The target was the GUN4-like domain-containing protein from Desertifilum.

Target sequence: MSSQPQSESSELPLISANGVDYRYLQDLLKAGEWLEADMETARRMLEAARKEAEAWLEIADIDNFPGEDLHILDQLWLNYSKGRFGFSVQAQIYRSLGGTRNYDEKIWEAFGDRTGWCQHTAWLYYSDLTFNLSAPPGHLPALGWHPFMGYGGEIGWWAALFSRPELSAT

Starting minibinder: MSELEKELEELAKESFKEVKKLAEKEGLTLKEAGIPFIRGVEKSLDEYLKLVEDEEFKKFLKSQKVKFMFLLFDKVKEEKAR

In silico complex, binder last:
Amino acid sequence: MSSQPQSESSELPLISANGVDYRYLQDLLKAGEWLEADMETARRMLEAARKEAEAWLEIADIDNFPGEDLHILDQLWLNYSKGRFGFSVQAQIYRSLGGTRNYDEKIWEAFGDRTGWCQHTAWLYYSDLTFNLSAPPGHLPALGWHPFMGYGGEIGWWAALFSRPELSAT
Amino acid sequence: MSELEKELEELAKESFKEVKKLAEKEGLTLKEAGIPFIRGVEKSLDEYLKLVEDEEFKKFLKSQKVKFMFLLFDKVKEEKAR
């Protein structure tokens, strides 16, 4: 029996095999700092993909994204939002609307309406999103201002993400 | 590269001074003043990016936008308004 779990988690390891440390993200989510947690999520994804210098993830980076890190990210968002937020919640919504790896504009608009990223036929700017639990299911993470990862970026990017097998469990 | 990153940090510091002035003037927290400022910056940069035709230059500018937005956000997060 470990008396001091310095680096061990009872359920979820918070330092991935790549050495990416998710403990700060956990602290933010636990404190309900949703905006800051969303930005930290984007930063850790850049780190996990080794794309910090580029500040940019392409669809290929998503296809090759470390599965352990993706799982940790999703579980943290699920756990601290009581199942309301997370990539897997978003992927389930996207699939329920008929979404596939192949981008479809009408499906993407429906996704935006369902998650609250789009209101009255207008896509919200990131800073206009709702950073609290009153937001619709799947509203977060939106991944900040990164044009290829986050809200308002290339849609093929999100379709690739939602196609990841780590996110197919509903 | 390194020189550009220093310029972005300085620009973020100057921008943050304006956010602090607004917060004091309007009796707002730094988050309350900073979020609308950040929104304005986001909108302006996105409109400019629509005009950029060179895809490599556009990619470069998008990465700089992301770095700058993170710097602004970190400044707003780190400061106590009250």

All structures were computed rather than measured, so every effect on binding described here is a prediction.

The first mutant carried Phe57Asp, in the binder's third helix, where the phenylalanine had no steady contact with the target. It was less likely to bind than the starting design, by the model, and could not be placed on the target with confidence. Phe57 may have supported the binder's own fold, a role poorly suited to a small, charged side chain. The starting design remained the template, the running best on which each mutant was built.

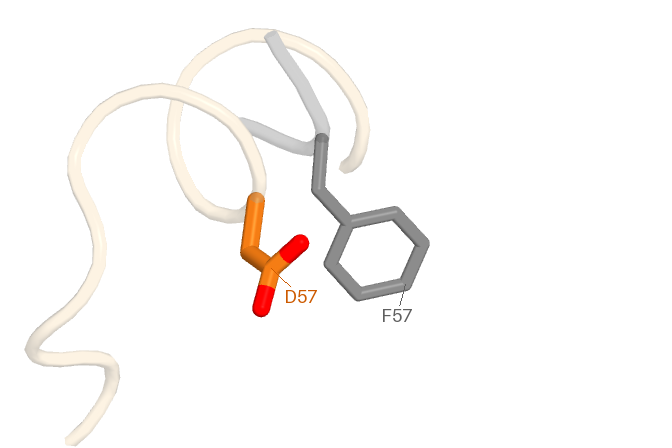
Phe57Asp is shown with the old side chain in gray and the new one in orange; target residues, blue in the close-ups, are too distant to appear here. In every panel, a dashed line is a polar contact in that particular model; a bond that most other predictions lack is treated as absent in the text.

Lys67His, Asp74Asn and Lys77Ser were combined in helix 3. Lys67 had hydrogen-bonded to the backbone of target Ala53 and rested against target Ala55. Asp74 had formed a salt bridge with target Arg43, while Lys77 lay against target Glu36, close to the like charge of that same arginine. The calculation disfavored the mutant and gave no reliable binding mode. Losing the salt bridge or the reach of Lys67 could have outweighed any relief of repulsion, but the edits could not be separated.

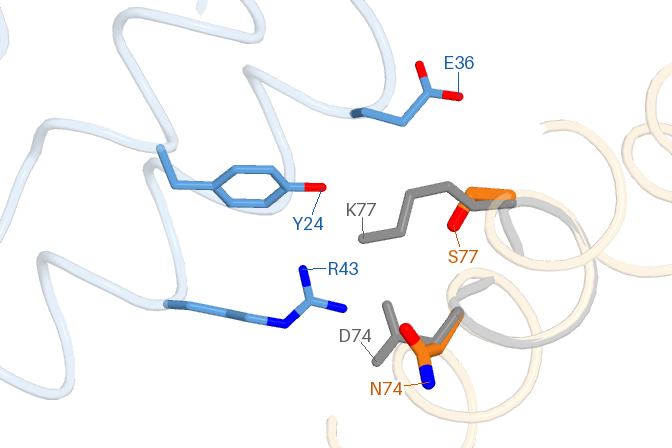
Lys77Ser and Asp74Asn are overlaid on the template's pose, beside target Tyr24, Glu36 and Arg43.

The next mutant joined Leu22Ile in helix 1, Asp46Glu in helix 2 and Val66Ile in helix 3. Leu22 had no steady target contact, Asp46 grazed target Tyr125, and Val66 packed against target Ala55, Trp145 and His146. Together the edits were expected to enhance affinity greatly, and all three entered the template. Glu46 lay against Tyr125 and hydrogen-bonded to it, whereas Ile66 only brushed Ala55 and Ile22 stayed off the interface. Binder Lys31 gained packing on target Leu35 and Glu36, binder Ile35 met target Ser127, and binder Lys77 no longer sat close to target Arg43. These scattered changes suggested a resettling of the interface that could not be credited to one edit.

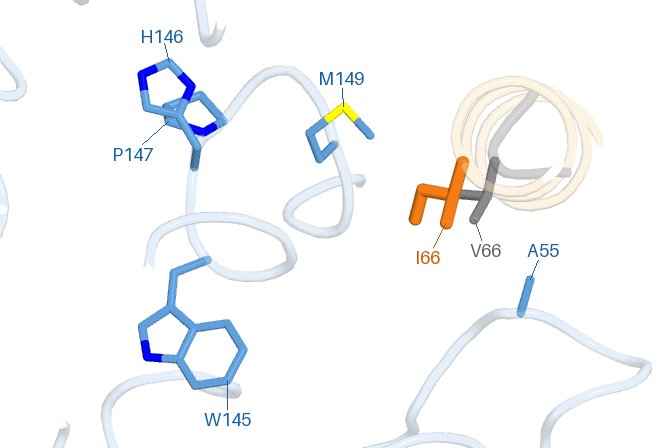
Val66Ile is shown with target Ala55, Trp145, His146, Pro147 and Met149.

Lys67Pro replaced the helix 3 lysine that touched target Ala55 and bonded to the backbone of target Ala53. It was predicted to be strongly deleterious, and no dependable complex emerged. Proline cannot donate that hydrogen bond and also lacks the backbone NH that a helix needs, so it probably disturbed both the contact and the helix presenting it.

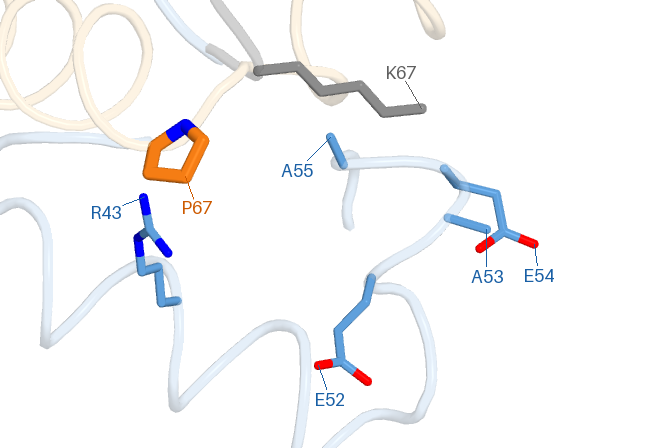
Lys67Pro is superimposed on the template's pose, near target Arg43 and the stretch from Glu52 to Ala55.

Phe16Leu altered a helix 1 residue with no persistent target contact. The calculation favored this mutant, which became the template. Leu16 likewise stayed off the target, and binder Lys31 lost its packing on target Leu35. The contacts did not explain the gain; better packing within the binder was one possibility.

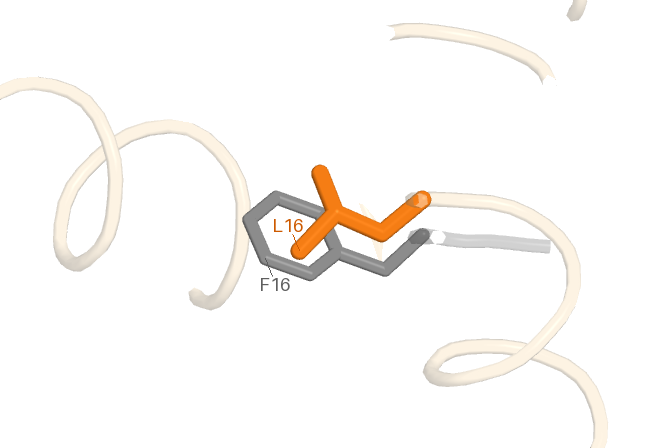
Phe16Leu is shown with no target residue near enough to be drawn.

Leu49Val shortened a helix 2 side chain that had no steady hold on the target. The edit was expected to reduce affinity and was not kept. Val49 made no steady contact either, but binder Met69 and Phe70 both lost their packing on target Leu143. Leucine, which suits helices better than β-branched valine, may have helped to position the neighboring helix.

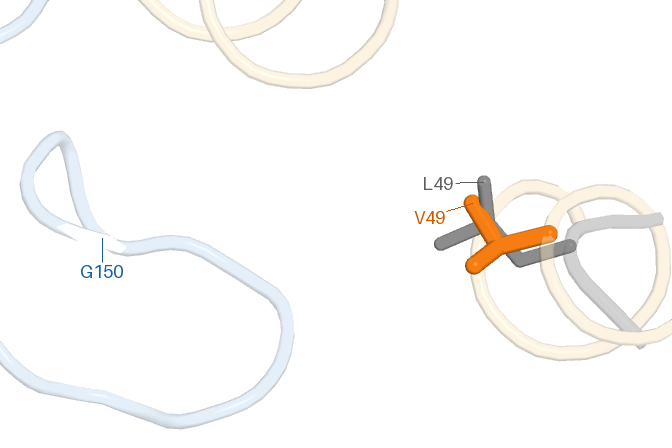
Leu49Val is shown near target Gly150.

Glu42His was paired with Leu49Tyr, both in helix 2. Leu49 lacked steady target contacts, but Glu42 packed on target Tyr125 and Tyr126 and hydrogen-bonded to the backbone of target Tyr126 and Ser127, as well as to the Ser127 side chain. The mutant was far less likely to bind, by the model, and its position on the target was uncertain. Histidine probably could not reproduce the carboxylate's bonds, although the bulky Tyr49 may also have contributed.

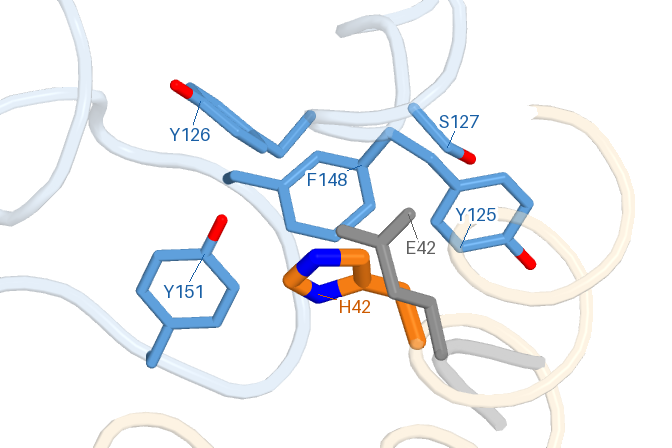
Glu42His is laid onto the template's pose, with target Tyr125, Tyr126, Ser127, Phe148 and Tyr151.

Another mutant combined Glu42Phe, Lys65Glu and Asp74Gly. Besides the hydrogen-bonding Glu42, it changed two helix 3 residues: Lys65, which skimmed target Phe148, and Asp74, the salt-bridge partner of target Arg43. The combination was predicted to be highly deleterious and yielded no trustworthy complex. Phenylalanine and glycine could not supply the original polar contacts, and glycine tends to loosen helices, but the share of each edit was unresolved.

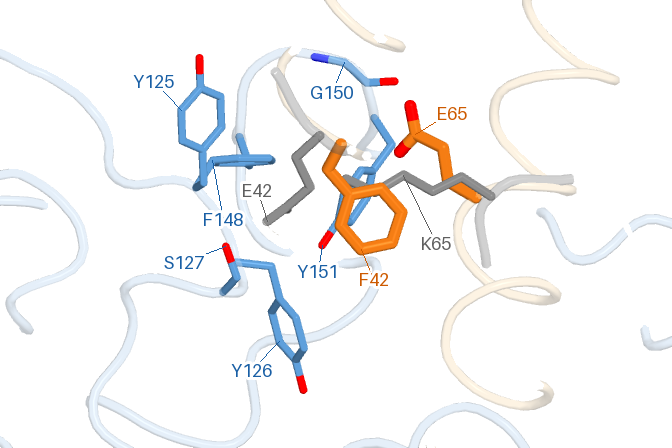
Glu42Phe and Lys65Glu are overlaid on the template's pose, among target Tyr125, Tyr126, Ser127, Phe148, Gly150 and Tyr151.

Ser2Thr, in the binder's N-terminal loop, was tested with Lys65His. Ser2 had no steady target contact, and Lys65 only glanced off target Phe148. The pair was predicted to be beneficial, and both edits were carried forward. His65 packed against target Met149, as did binder Leu45, and binder Glu42 gained packing on target Ser127. Thr2 remained off the interface. A compact ring plausibly suited the methionine better than a flexible, charged lysine, though the histidine was never tested alone.

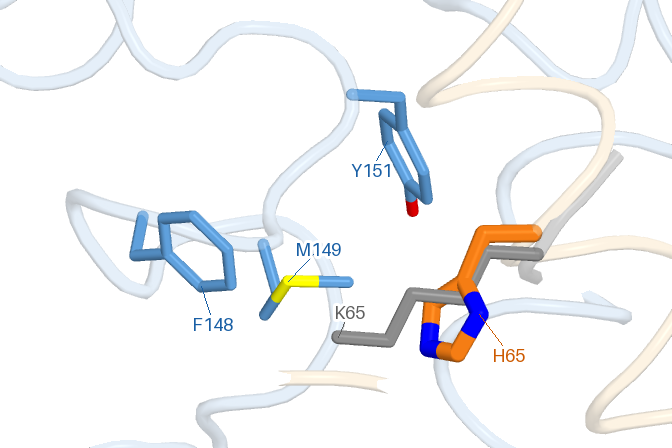
Lys65His is shown with target Phe148, Met149 and Tyr151.

Lys67His was then combined with Phe70Trp in helix 3. Lys67 had kept its contacts with target Ala53 and Ala55. Phe70 lay against target Met39, Ala42, Arg43 and Leu46, and its backbone hydrogen-bonded to that arginine. The calculation strongly disfavored the mutant. His67 still touched Ala55 and Trp70 kept the same packing partners, but both hydrogen bonds disappeared, and binder Arg39 lost its packing on target Tyr125, Ser127 and Asp128. The larger ring may have displaced the binder, or histidine may have been too short to reach Ala53.

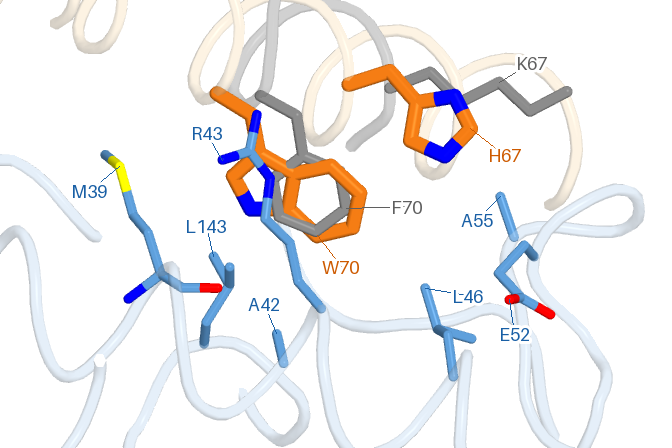
Phe70Trp and Lys67His are shown with target residues including Met39, Ala42, Arg43, Leu46 and Ala55.

Leu49Ile, Ser63His and Lys75Phe came next. In this template Leu49 lightly touched target Phe148; in helix 3, Ser63 packed on target Ala55 and Trp56, and Lys75 had no steady contact. A large reduction in affinity was expected. Ile49 grazed target Tyr151, His63 kept only Trp56, and Phe75 stayed off the target. Binder Lys59 also lost its packing on Trp56, and binder Arg39 its packing on target Ser127. Crowding at position 63 was a plausible cause, as was another β-branched residue at 49.

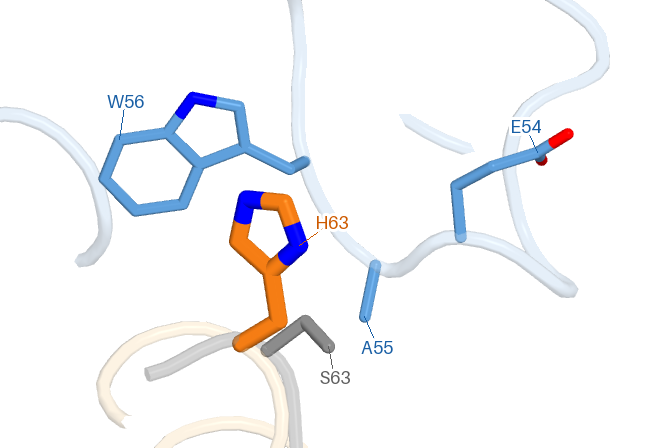
Ser63His is shown beside target Glu54, Ala55 and Trp56.

Arg39Met in helix 2 was accompanied by Leu71Ala in helix 3. Arg39 had packed on target Tyr125, Ser127 and Asp128 and formed a salt bridge with the aspartate, while Leu71 made only glancing contact with target Arg43. By the model, this mutant was much less likely to bind. Met39 merely brushed Ser127 and Asp128, Ala71 still grazed Arg43, and binder Glu42 lost its packing on Ser127. Removal of the charge pair seemed the likelier cause, although the smaller alanine could have weakened the fold.

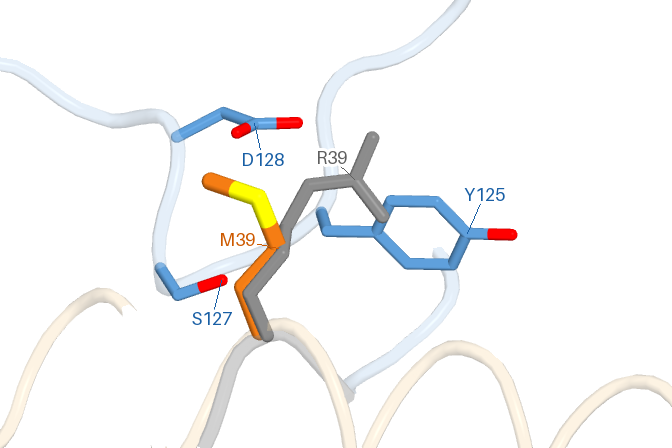
Arg39Met is shown with target Tyr125, Ser127 and Asp128.

Phe73Lys changed a helix 3 residue that rested on target Leu35 and Met39. The calculation heavily disfavored it, and no credible binding mode was found. The edit exchanged an aromatic ring for a charge against nonpolar side chains, where the cost of shedding water would probably go unrepaid.

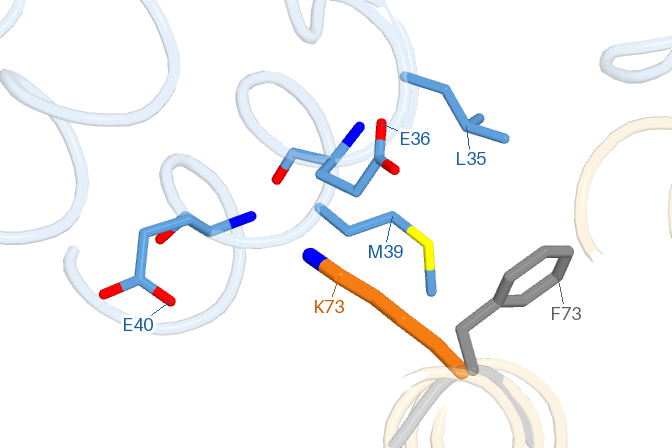
Phe73Lys is superimposed on the template's pose, facing target Leu35, Glu36, Met39 and Glu40.

Lys31Arg in helix 2 was paired with Ser63Phe. Lys31 had formed salt bridges with target Glu33 and Glu36 and packed on the latter, and Ser63 sat against target Ala55 and Trp56. The pair was expected to reduce affinity sharply. Arg31 preserved the lysine's contacts, but Phe63, like His63 earlier, lost Ala55. Binder Arg39 and Glu42 lost packing on target Ser127, and binder Leu45 on target Met149. A ring at position 63 may have levered the binder away, though neither ring was tested alone.

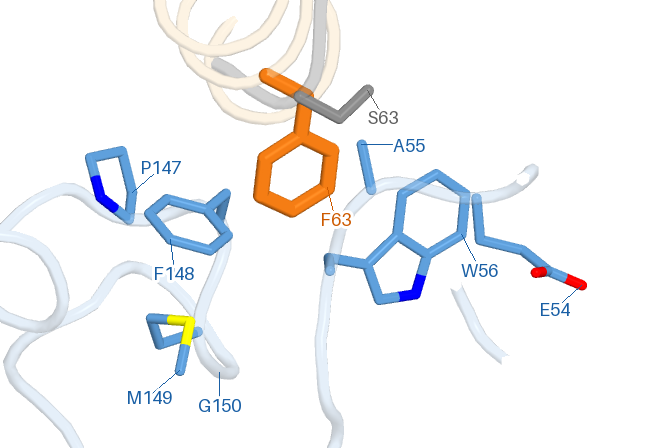
Ser63Phe is shown with target Glu54 to Trp56 and Pro147 to Gly150.

Glu42Tyr was made on its own. The glutamate had packed on target Tyr125, Tyr126, Ser127 and Met149 while hydrogen-bonding to Tyr126 and Ser127. The edit was predicted to be severely deleterious. Tyr42 retained the packing partners but none of the hydrogen bonds. Binder Ile66 gained target Leu143, whereas binder Arg39 lost packing on Tyr125 and Ser127. Consistent with the histidine and phenylalanine mutants, this implied that the site needed a hydrogen-bond acceptor of the right shape, for which ring packing was no substitute.

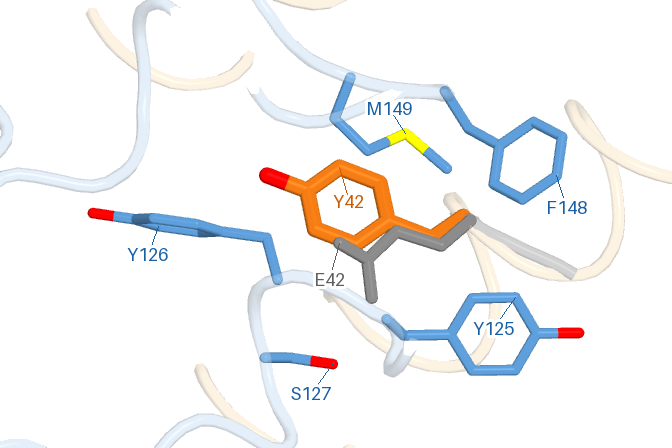
Glu42Tyr is shown with target Tyr125, Tyr126, Ser127, Phe148 and Met149.

Glu46Asp was combined with Asp54Lys. Glu46 had hydrogen-bonded to target Tyr125 and packed on it and on target Phe148, while Asp54, in a binder loop, had no steady target contact. The mutant was predicted to be roughly neutral, and the template was retained. Asp46 kept both interactions with Tyr125 but lost Phe148, and Lys54 stayed off the target. Either acid apparently served here, which cautioned against attributing the earlier large gain to Asp46Glu alone.

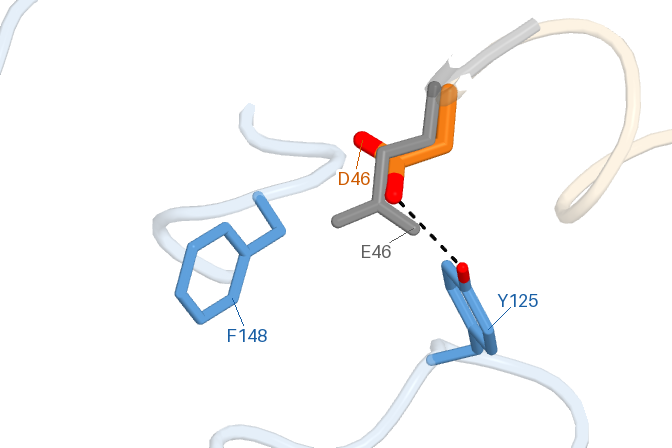
Glu46Asp is shown with target Tyr125 and Phe148.

The best design therefore carried Ser2Thr, Phe16Leu, Leu22Ile, Asp46Glu, Lys65His and Val66Ile. It was far more likely to bind than the starting design, by the model, and its interface was predicted with confidence.

Final sequence: MTELEKELEELAKESLKEVKKIAEKEGLTLKEAGIPFIRGVEKSLEEYLKLVEDEEFKKFLKSQHIKFMFLLFDKVKEEKAR

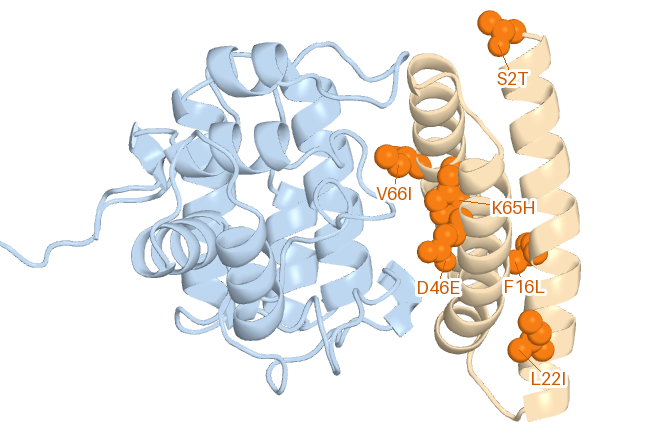
The final complex is shown with the target in pale blue, the binder in pale orange and the side chains that differ from the start as orange spheres.

Overall, the predictions favored a binder with a polar helix 2 along the target's Tyr125 to Asp128 loop and helix. There, binder Glu42 supplied hydrogen bonds, Arg39 paired with target Asp128, and an acid at 46 bonded to target Tyr125. On helix 3, they favored phenylalanines at 70 and 73 against the target patch of Leu35, Met39, Ala42 and Leu46, with Asp74 opposite target Arg43. The favored design also had a small residue at 63 by target Ala55 and Trp56, Lys67 reaching the backbone of target Ala53, His65 against target Met149, Ile66 against target Tyr151, and a positive charge at 31 facing target Glu33 and Glu36. Away from the main contacts, the predictions preferred Leu16, Leu49 and Phe57.

The clearest edits to avoid, each disfavored on its own, were tyrosine at 42, proline at 67, lysine at 73, aspartate at 57 and valine at 49. Rings at 63, histidine at 67, tryptophan at 70 and loss of the charge at 39 or 74 were also disfavored, but only in combination with other edits.